Scientist: The starting design is a nanobody against a DUF402 domain-containing protein from Actinomycetes. How does it sit?

Target: MSATGSDQADRCFVIADEGVQIRKPVTFVDALEGGWYIDLIDLEEAGPKELAVHDLYVDILVPPLGRRYEVLDLDEFADALEDGAIDAATAVRVLRDTQRFIDKHLRNLNQDPPGSWPDFPPAAILGLAELPPFDVAQRT

Starting binder: QVQLVESGGGLVQPGGRLRLSCAASGFTYSINVSQWYRQSPGTERELVAAIFPGLDYEDYGDSVKGRFTISRDNAKTTVYLEMNSLKPEDTATYYCSAFKRKKVYWGRGTQVTVSS

Modelled complex:
């Protein structure tokens, strides 16, 4: 096994009222170590004590250094809307949630020098993000 | 049908230069991150360089900063690694990697040998 602990999963933090799942990736890409990956999502009750997380195609990539982000997969999102995999109401919500997340957490509003975002990671997950990783078990 | 094919490896003297290419095919959608890794026998694979096409942002391993440059040909979905001031320590198999939607794709590798 590698020095990184090959059996660990990315930790995911769901912020339901913002319509996002935020990952601190350790298994995706080494260049993203110390960065973040945000999925636009929908939540569905799948049974007693079960939530299904539906990826709605649009993602936000936040690399580890500087005040950078990129909105990803708009090409795939467009095809999903055109093919009917998501409906128009969902697409509108995803676009609005994406813009709201950027405005709230990734906006450079006369902030201090580059190196970090002052409002990221979101306060709702800040304490949780500092905890040790969880075991690889089905939770959400 | 997704493929990454590296080329441009070979034998070169210390202080020399090489240019590696990685041709991507079979991808329906834009690649989010492109990377070069390398591995010598008996060692772990290490990141050499990464390019984030939408961010004008590149990252490099400490041992290659200032000597190697990653770049991309937007028109042909080809990623390059320009290697200058090569050292024997750069001898390795170099792998191209692509990241798209939480999946990592790998090429088969190309050998670079730096030897007098």
């Amino acid at each position: 096994m590698s020095a990184t602990g090959s059996d660990q999963a990315d930790r995911c933090f769901v912020i339901a009222d913002e319509g996002v799942q935020i990952r601190k990736p350790v298994t995706f890409v080494d260049a993203l170590e110390g960065g973040w990956y945000i999925d636009l999502i929908d939540l569905e009750e799948a049974g007693p004590k079960e939530l299904a997380v539906h990826d709605l195609y649009v993602d936000i990539l936040v690399p580890p250094l500087g005040r950078r982000y990129e909105v990803l997969d708009l090409d795939e999102f467009a095809d999903a809307l055109e093919d009917g995999a998501i409906d128009a109401a969902t697409a509108v919500r995803v676009l609005r949630d994406t813009q709201r997340f950027i405005d709230k957490h990734l906006r450079n509003l006369n902030q201090d020098p580059p190196g970090s975002w002052p409002d990221f990671p979101p306060a709702a997950i800040l304490g949780l993000a500092e905890l040790p990783p969880f075991d690889v078990a089905q939770r959400t | 049908q997704v493929q990454l094919v590296e080329s441009g490896g070979g034998l070169v003297q210390p202080g020399g230069r090489l240019r590696l290419s990685c041709a991507a095919s079979g991808f329906t959608y834009s690649i989010n991150v492109s990377q070069w890794y390398r591995q010598s026998p008996g060692t772990e694979r290490e990141l050499v360089a990464a390019i984030f096409p939408g961010l004008d942002y590149e990252d490099y391993g400490d041992s290659v900063k200032g000597r190697f440059t990653i770049s991309r040909d937007n028109a042909k979905t080809t990623v390059y690694l320009e290697m200058n001031s090569l050292k024997p320590e750069d001898t390795a198999t170099y792998y191209c990697s692509a990241f798209k939607r939480k999946k990592v794709y790998w090429g088969r590798g190309t050998q670079v040998t730096v030897s007098s």

Colleague: All structures here are computed, as is every verdict on whether binding rises, falls or holds. Numbering runs sequentially along each chain, without an antibody scheme. In CDR1, binder Tyr29 and Ser30 meet the target helix carrying Asp75, Glu76 and Asp79. In CDR2, Phe52 covers target Ala31, Leu32 and Leu61. In CDR3, Phe99 rests on target Phe28, Val29 and Tyr37, while Lys100, Arg101 and Lys102 pair with target acids.

Scientist: Does Tyr29Ile + Gln35Glu + Phe99Arg in the binder weaken the interaction?

Colleague: Yes, it is predicted to weaken greatly, with no reliable placement on the target. Tyr29's hydrogen bond to target Asp79 becomes impossible, and charges arrive near the largely nonpolar target stretch from Phe28 to Ala31. Any of these could be responsible.

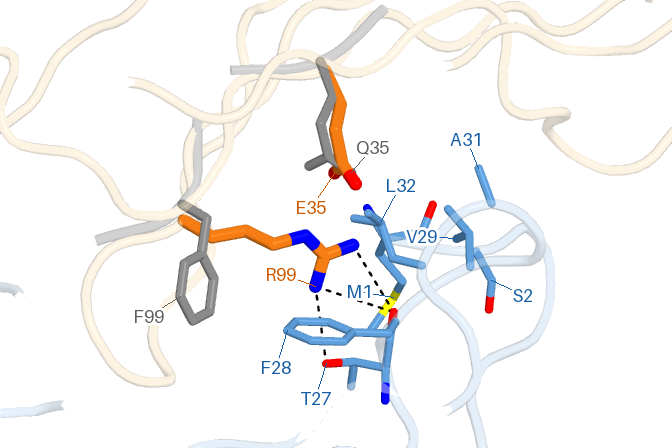
Phe99Arg and Gln35Glu near target Phe28, Val29 and Ala31, with old side chains gray, new ones orange and target residues blue. Dashes in these pictures mark polar contacts in a single prediction; the discussion ignores those that don't recur across predictions.

Scientist: Should Val33Ile + Lys100Ser be considered a gain-of-binding variant?

Colleague: Yes, it gains predicted binding and becomes the current lead. Val33 only grazed target Val29 and Leu61, whereas the longer isoleucine settles against target Leu32. Ser100 gives up the salt bridge to target Asp73, so better nonpolar packing may outweigh that loss.

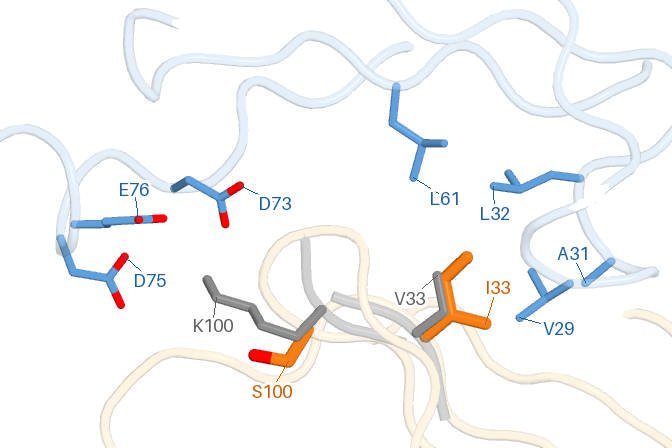
Val33Ile and Lys100Ser with target Leu32, Leu61 and Asp73.

Scientist: Assess whether Tyr29Phe + Tyr57Lys damages the current lead's binding.

Colleague: It does; predicted binding suffers. Lacking the hydroxyl, Phe29 cannot bond to target Asp79 and hardly reaches the helix, and neighboring Ser30 loses its bonds to target Asp75. Lys57 also trades target Arg68 for Pro63, so the blame may be shared.

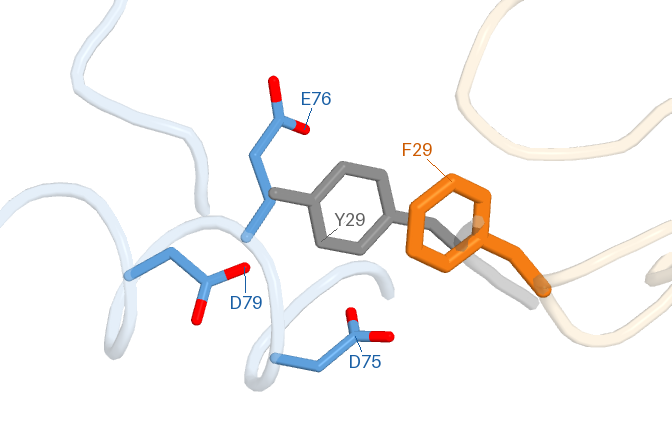
Tyr29Phe beside target Asp75, Glu76 and Asp79.

Scientist: Is Ser30Asn + Arg101Asn expected to keep, gain or lose binding?

Colleague: It is likely to lose binding. Asn30 retains the backbone hydrogen bond to target Asp75 but not serine's side-chain bond. Asn101 merely brushes target Glu76, where arginine made a salt bridge. Both plausibly loosen the hold on the helix.

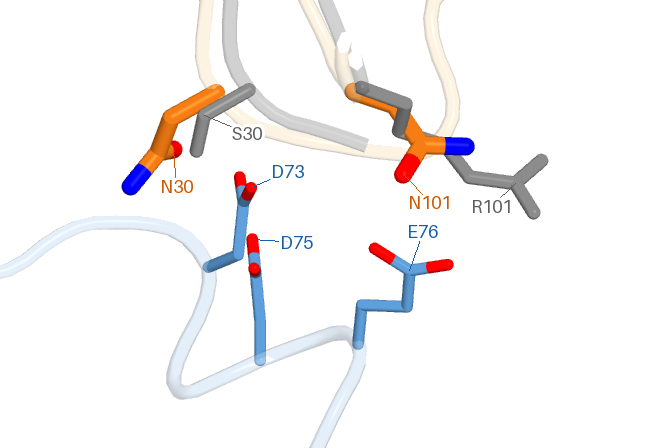
Arg101Asn and Ser30Asn near target Asp73, Asp75 and Glu76.

Scientist: Does Asn32His + Ser34Ala weaken the interaction?

Colleague: No, the modelled interaction is essentially unaffected. His32 keeps asparagine's contact with target Leu72 and adds a hydrogen bond to Asp73, without evident benefit. Neither residue at binder position 34 steadily touches the target. The current lead stays.

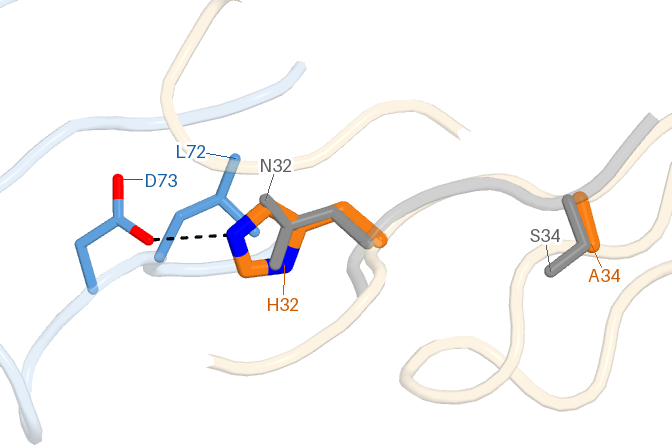
Asn32His and Ser34Ala with target Leu72 and Asp73.

Scientist: Would Tyr29Trp + Gly54Ala + Val104Leu count as a gain?

Colleague: No, it loses predicted binding. The pose shifts: Ala54 meets target Glu70, and Leu104 lies on target Phe28 instead of Val29. Trp29 scarcely touches the helix and Ser30 again loses target Asp75, suggesting that a bigger ring cannot replace tyrosine.

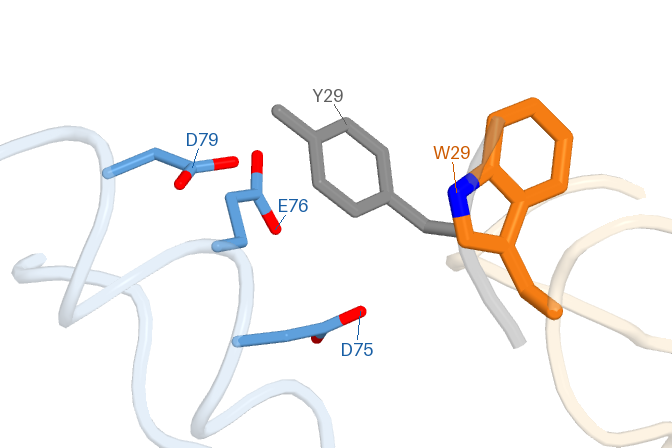
Tyr29Trp beside target Asp75, Glu76 and Asp79.

Scientist: Assess whether Tyr29Phe + Gly54Pro + Phe99Tyr damages binding.

Colleague: It does, severely, in the prediction, and no trustworthy complex emerges. One hydroxyl leaves the bond with target Asp79, another enters the nonpolar contact with target Phe28 and Val29, and proline restricts the CDR2 backbone. Their effects cannot be separated.

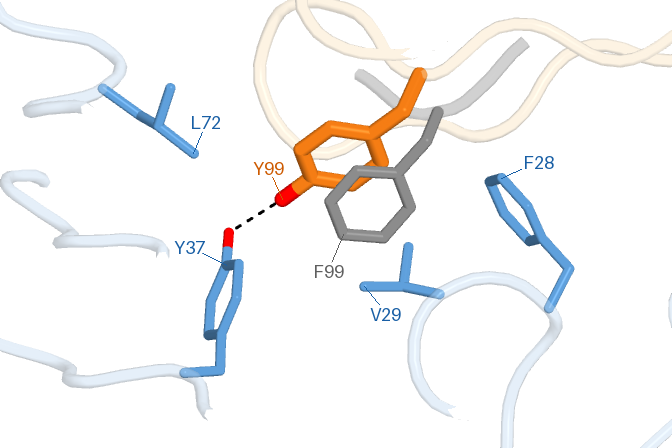
Phe99Tyr among target Phe28, Val29 and Tyr37.

Scientist: What is expected of Phe52Glu + Gly54Pro + Val104Phe: keeping, gaining or losing binding?

Colleague: A large loss is likely, with no dependable pose. Phe52 covered target Ala31, Leu32, Leu61 and Pro63, a greasy surface ill suited to glutamate. The proline, or extra bulk where Val104 met target Val29, may also contribute.

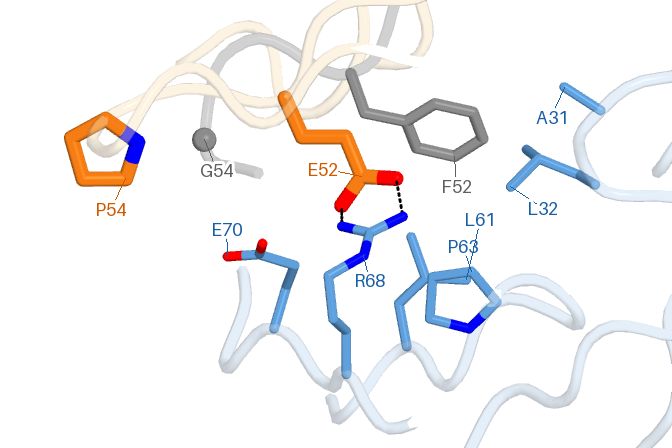
Phe52Glu and Gly54Pro near target Leu32, Leu61, Pro63 and Glu70.

Scientist: Does Gly54Leu + Tyr57Glu + Phe99Trp weaken the interaction?

Colleague: Yes, predicted binding drops sharply, and the binder finds no convincing position. Leucine may crowd target Glu70, glutamate removes the ring that lay against target Arg68, and tryptophan may be too large beside target Phe28.

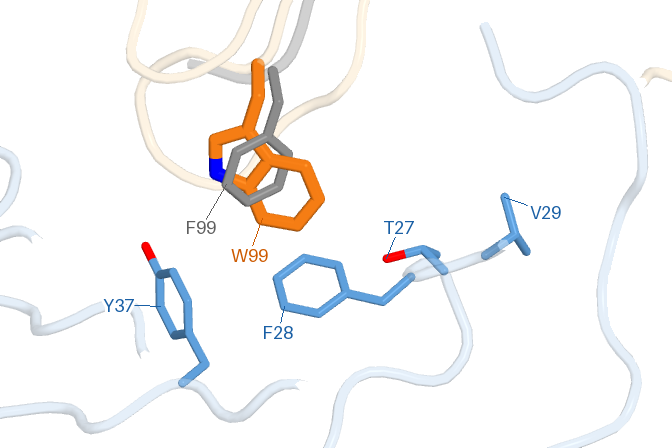
Phe99Trp among target Phe28, Val29 and Tyr37.

Scientist: Is Asn32Leu + Ile33Met + Ala50Val a gain-of-binding variant?

Colleague: No, it is computed to lose heavily. These binder positions lay by target Leu72, Leu32 and Ala31, respectively, so nonpolar replacements look reasonable. With no credible pose to inspect, the contacts leave this unexplained.

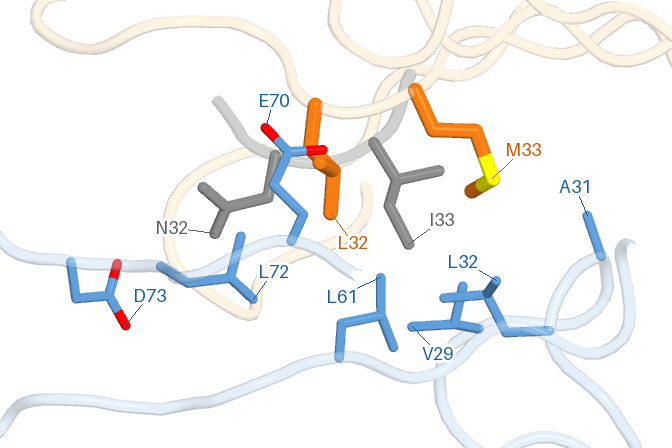
Asn32Leu and Ile33Met near target Leu32, Leu72 and Asp73.

Scientist: Assess whether Gly54Lys + Leu55Lys + Arg101Lys damages binding.

Colleague: It does; predicted binding suffers badly, leaving the pose unresolved. Lysines might seem to suit target Glu70 and Glu76, but Leu55 lay against target Pro63, Tyr69 and Glu70, and a charge may replace that packing poorly. Once more, losing Gly54 could matter.

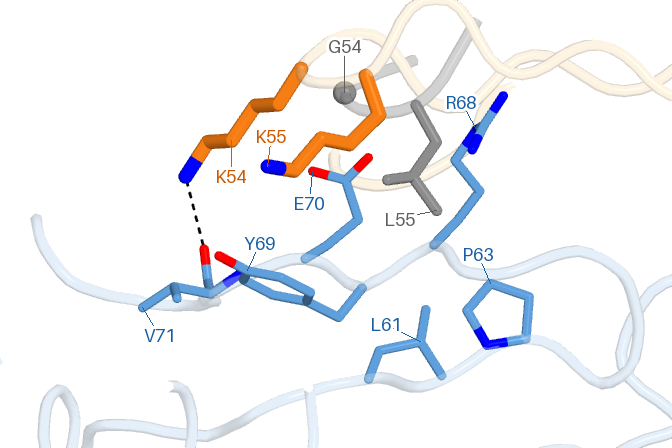
Leu55Lys and Gly54Lys near target Pro63, Tyr69 and Glu70.

Scientist: Is Thr28Lys + Asn32His + Phe99Met expected to keep, gain or lose binding?

Colleague: It is likely to gain, and becomes the current lead. Lys28 just reaches target Asp79, and His32 bonds to target Asp73. Met99 keeps only target Phe28 from phenylalanine's contacts, but binder Ile33 and Gln35 now engage target Val29 and Ala31, respectively. Flexible methionine may let them settle closer. Histidine was neutral alongside Ser34Ala, so it may not explain the gain alone.

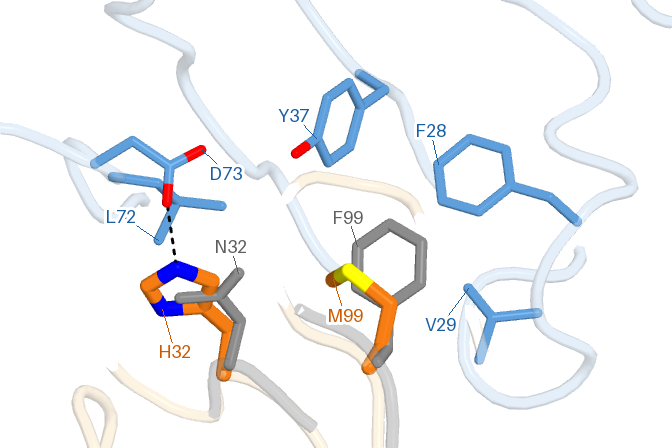
Phe99Met and Asn32His with target Phe28, Val29, Leu72 and Asp73.

Scientist: Does Gln35Met + Pro53Ile + Arg101Ser weaken the interaction?

Colleague: No, the modelled interaction tightens, making this the current lead. Met35 exchanges glutamine's hydrogen bond to the target Ala31 backbone for nonpolar contact with both Val29 and Ala31. Ser101 hydrogen bonds to target Glu76, which arginine only leaned against in the previous lead. Ile53, like the proline, makes no steady contact. No single substitution can take the credit.

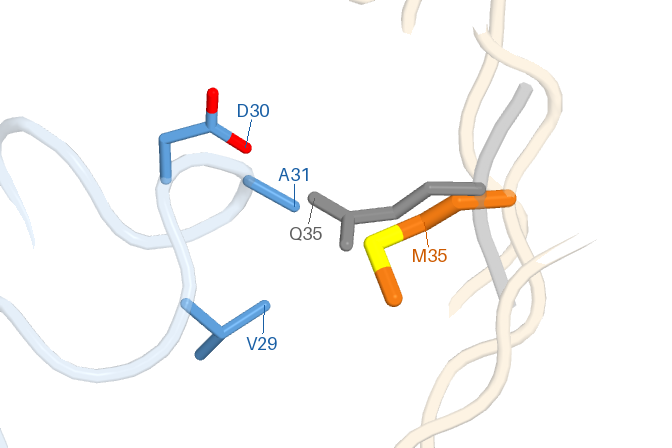
Gln35Met beside target Val29, Asp30 and Ala31.

Scientist: Should Tyr57Gly + Val104Tyr be considered a gain?

Colleague: No, predicted binding falls. Glycine has no side chain to lay against target Arg68, and Tyr104 gives up valine's contact with target Val29. Binder Met35 loses target Val29 and Met99 loses target Phe28, so the bulky ring may disturb this patch.

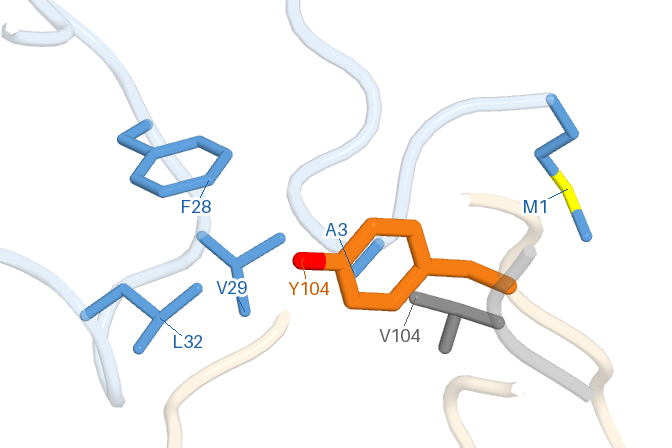
Val104Tyr near target Phe28, Val29 and Leu32.

Scientist: Assess whether Tyr29Asn + Ser101Arg damages binding.

Colleague: It does; computed binding suffers. Arg101 forms a salt bridge with target Glu76 in place of serine's hydrogen bond, but the short Asn29 loses tyrosine's hold on the helix, and Ser30 lets go of target Asp75. The salt bridge apparently cannot compensate.

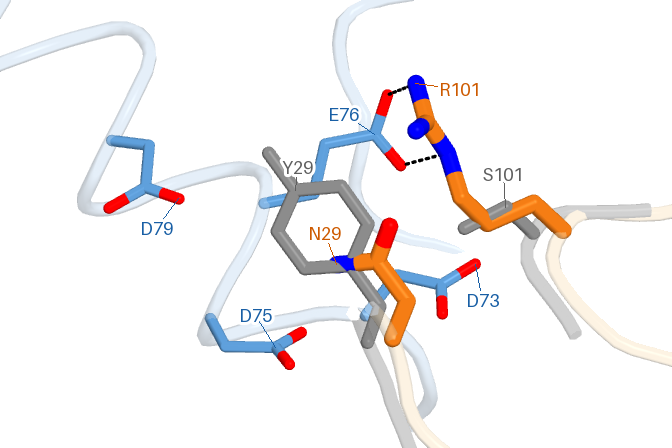
Tyr29Asn and Ser101Arg near target Asp75, Glu76 and Asp79.

Scientist: Which design is best overall?

Colleague: The one carrying Thr28Lys + Asn32His + Val33Ile + Gln35Met + Pro53Ile + Phe99Met + Lys100Ser + Arg101Ser. It is predicted to bind far better than the start, with a confidently modelled interface.

Final binder: QVQLVESGGGLVQPGGRLRLSCAASGFKYSIHISMWYRQSPGTERELVAAIFIGLDYEDYGDSVKGRFTISRDNAKTTVYLEMNSLKPEDTATYYCSAMSSKKVYWGRGTQVTVSS

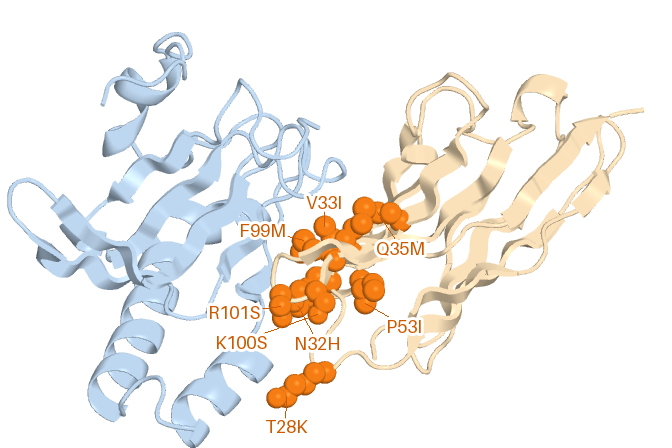
The whole final complex, with the target pale blue, the binder pale orange and side chains that differ from the start as orange spheres.

Scientist: What does this target want from a binder?

Colleague: At the acidic helix, the predictions favor binder Tyr29 and Ser30, hydrogen bonding to target Asp79 and Asp75. Every variant replacing either fares worse, though always with other substitutions. Binder His32 and Ser101 add bonds to target Asp73 and Glu76. Lys102, never varied, pairs with target Asp39, Asp55 and Asp59, but positive charges at binder positions 100 and 101 appear dispensable.

Over target Phe28, Val29, Ala31 and Leu32, they favor medium-sized nonpolar side chains: Ile33, Met35, Met99 and Val104. CDR2 supplies Phe52 and Leu55 around target Pro63, and Tyr57 against target Arg68.

The predictions discourage replacing Gly54, putting charges on those nonpolar contacts, and enlarging binder positions 99 or 104, with the caution that each of these was seen only in combination.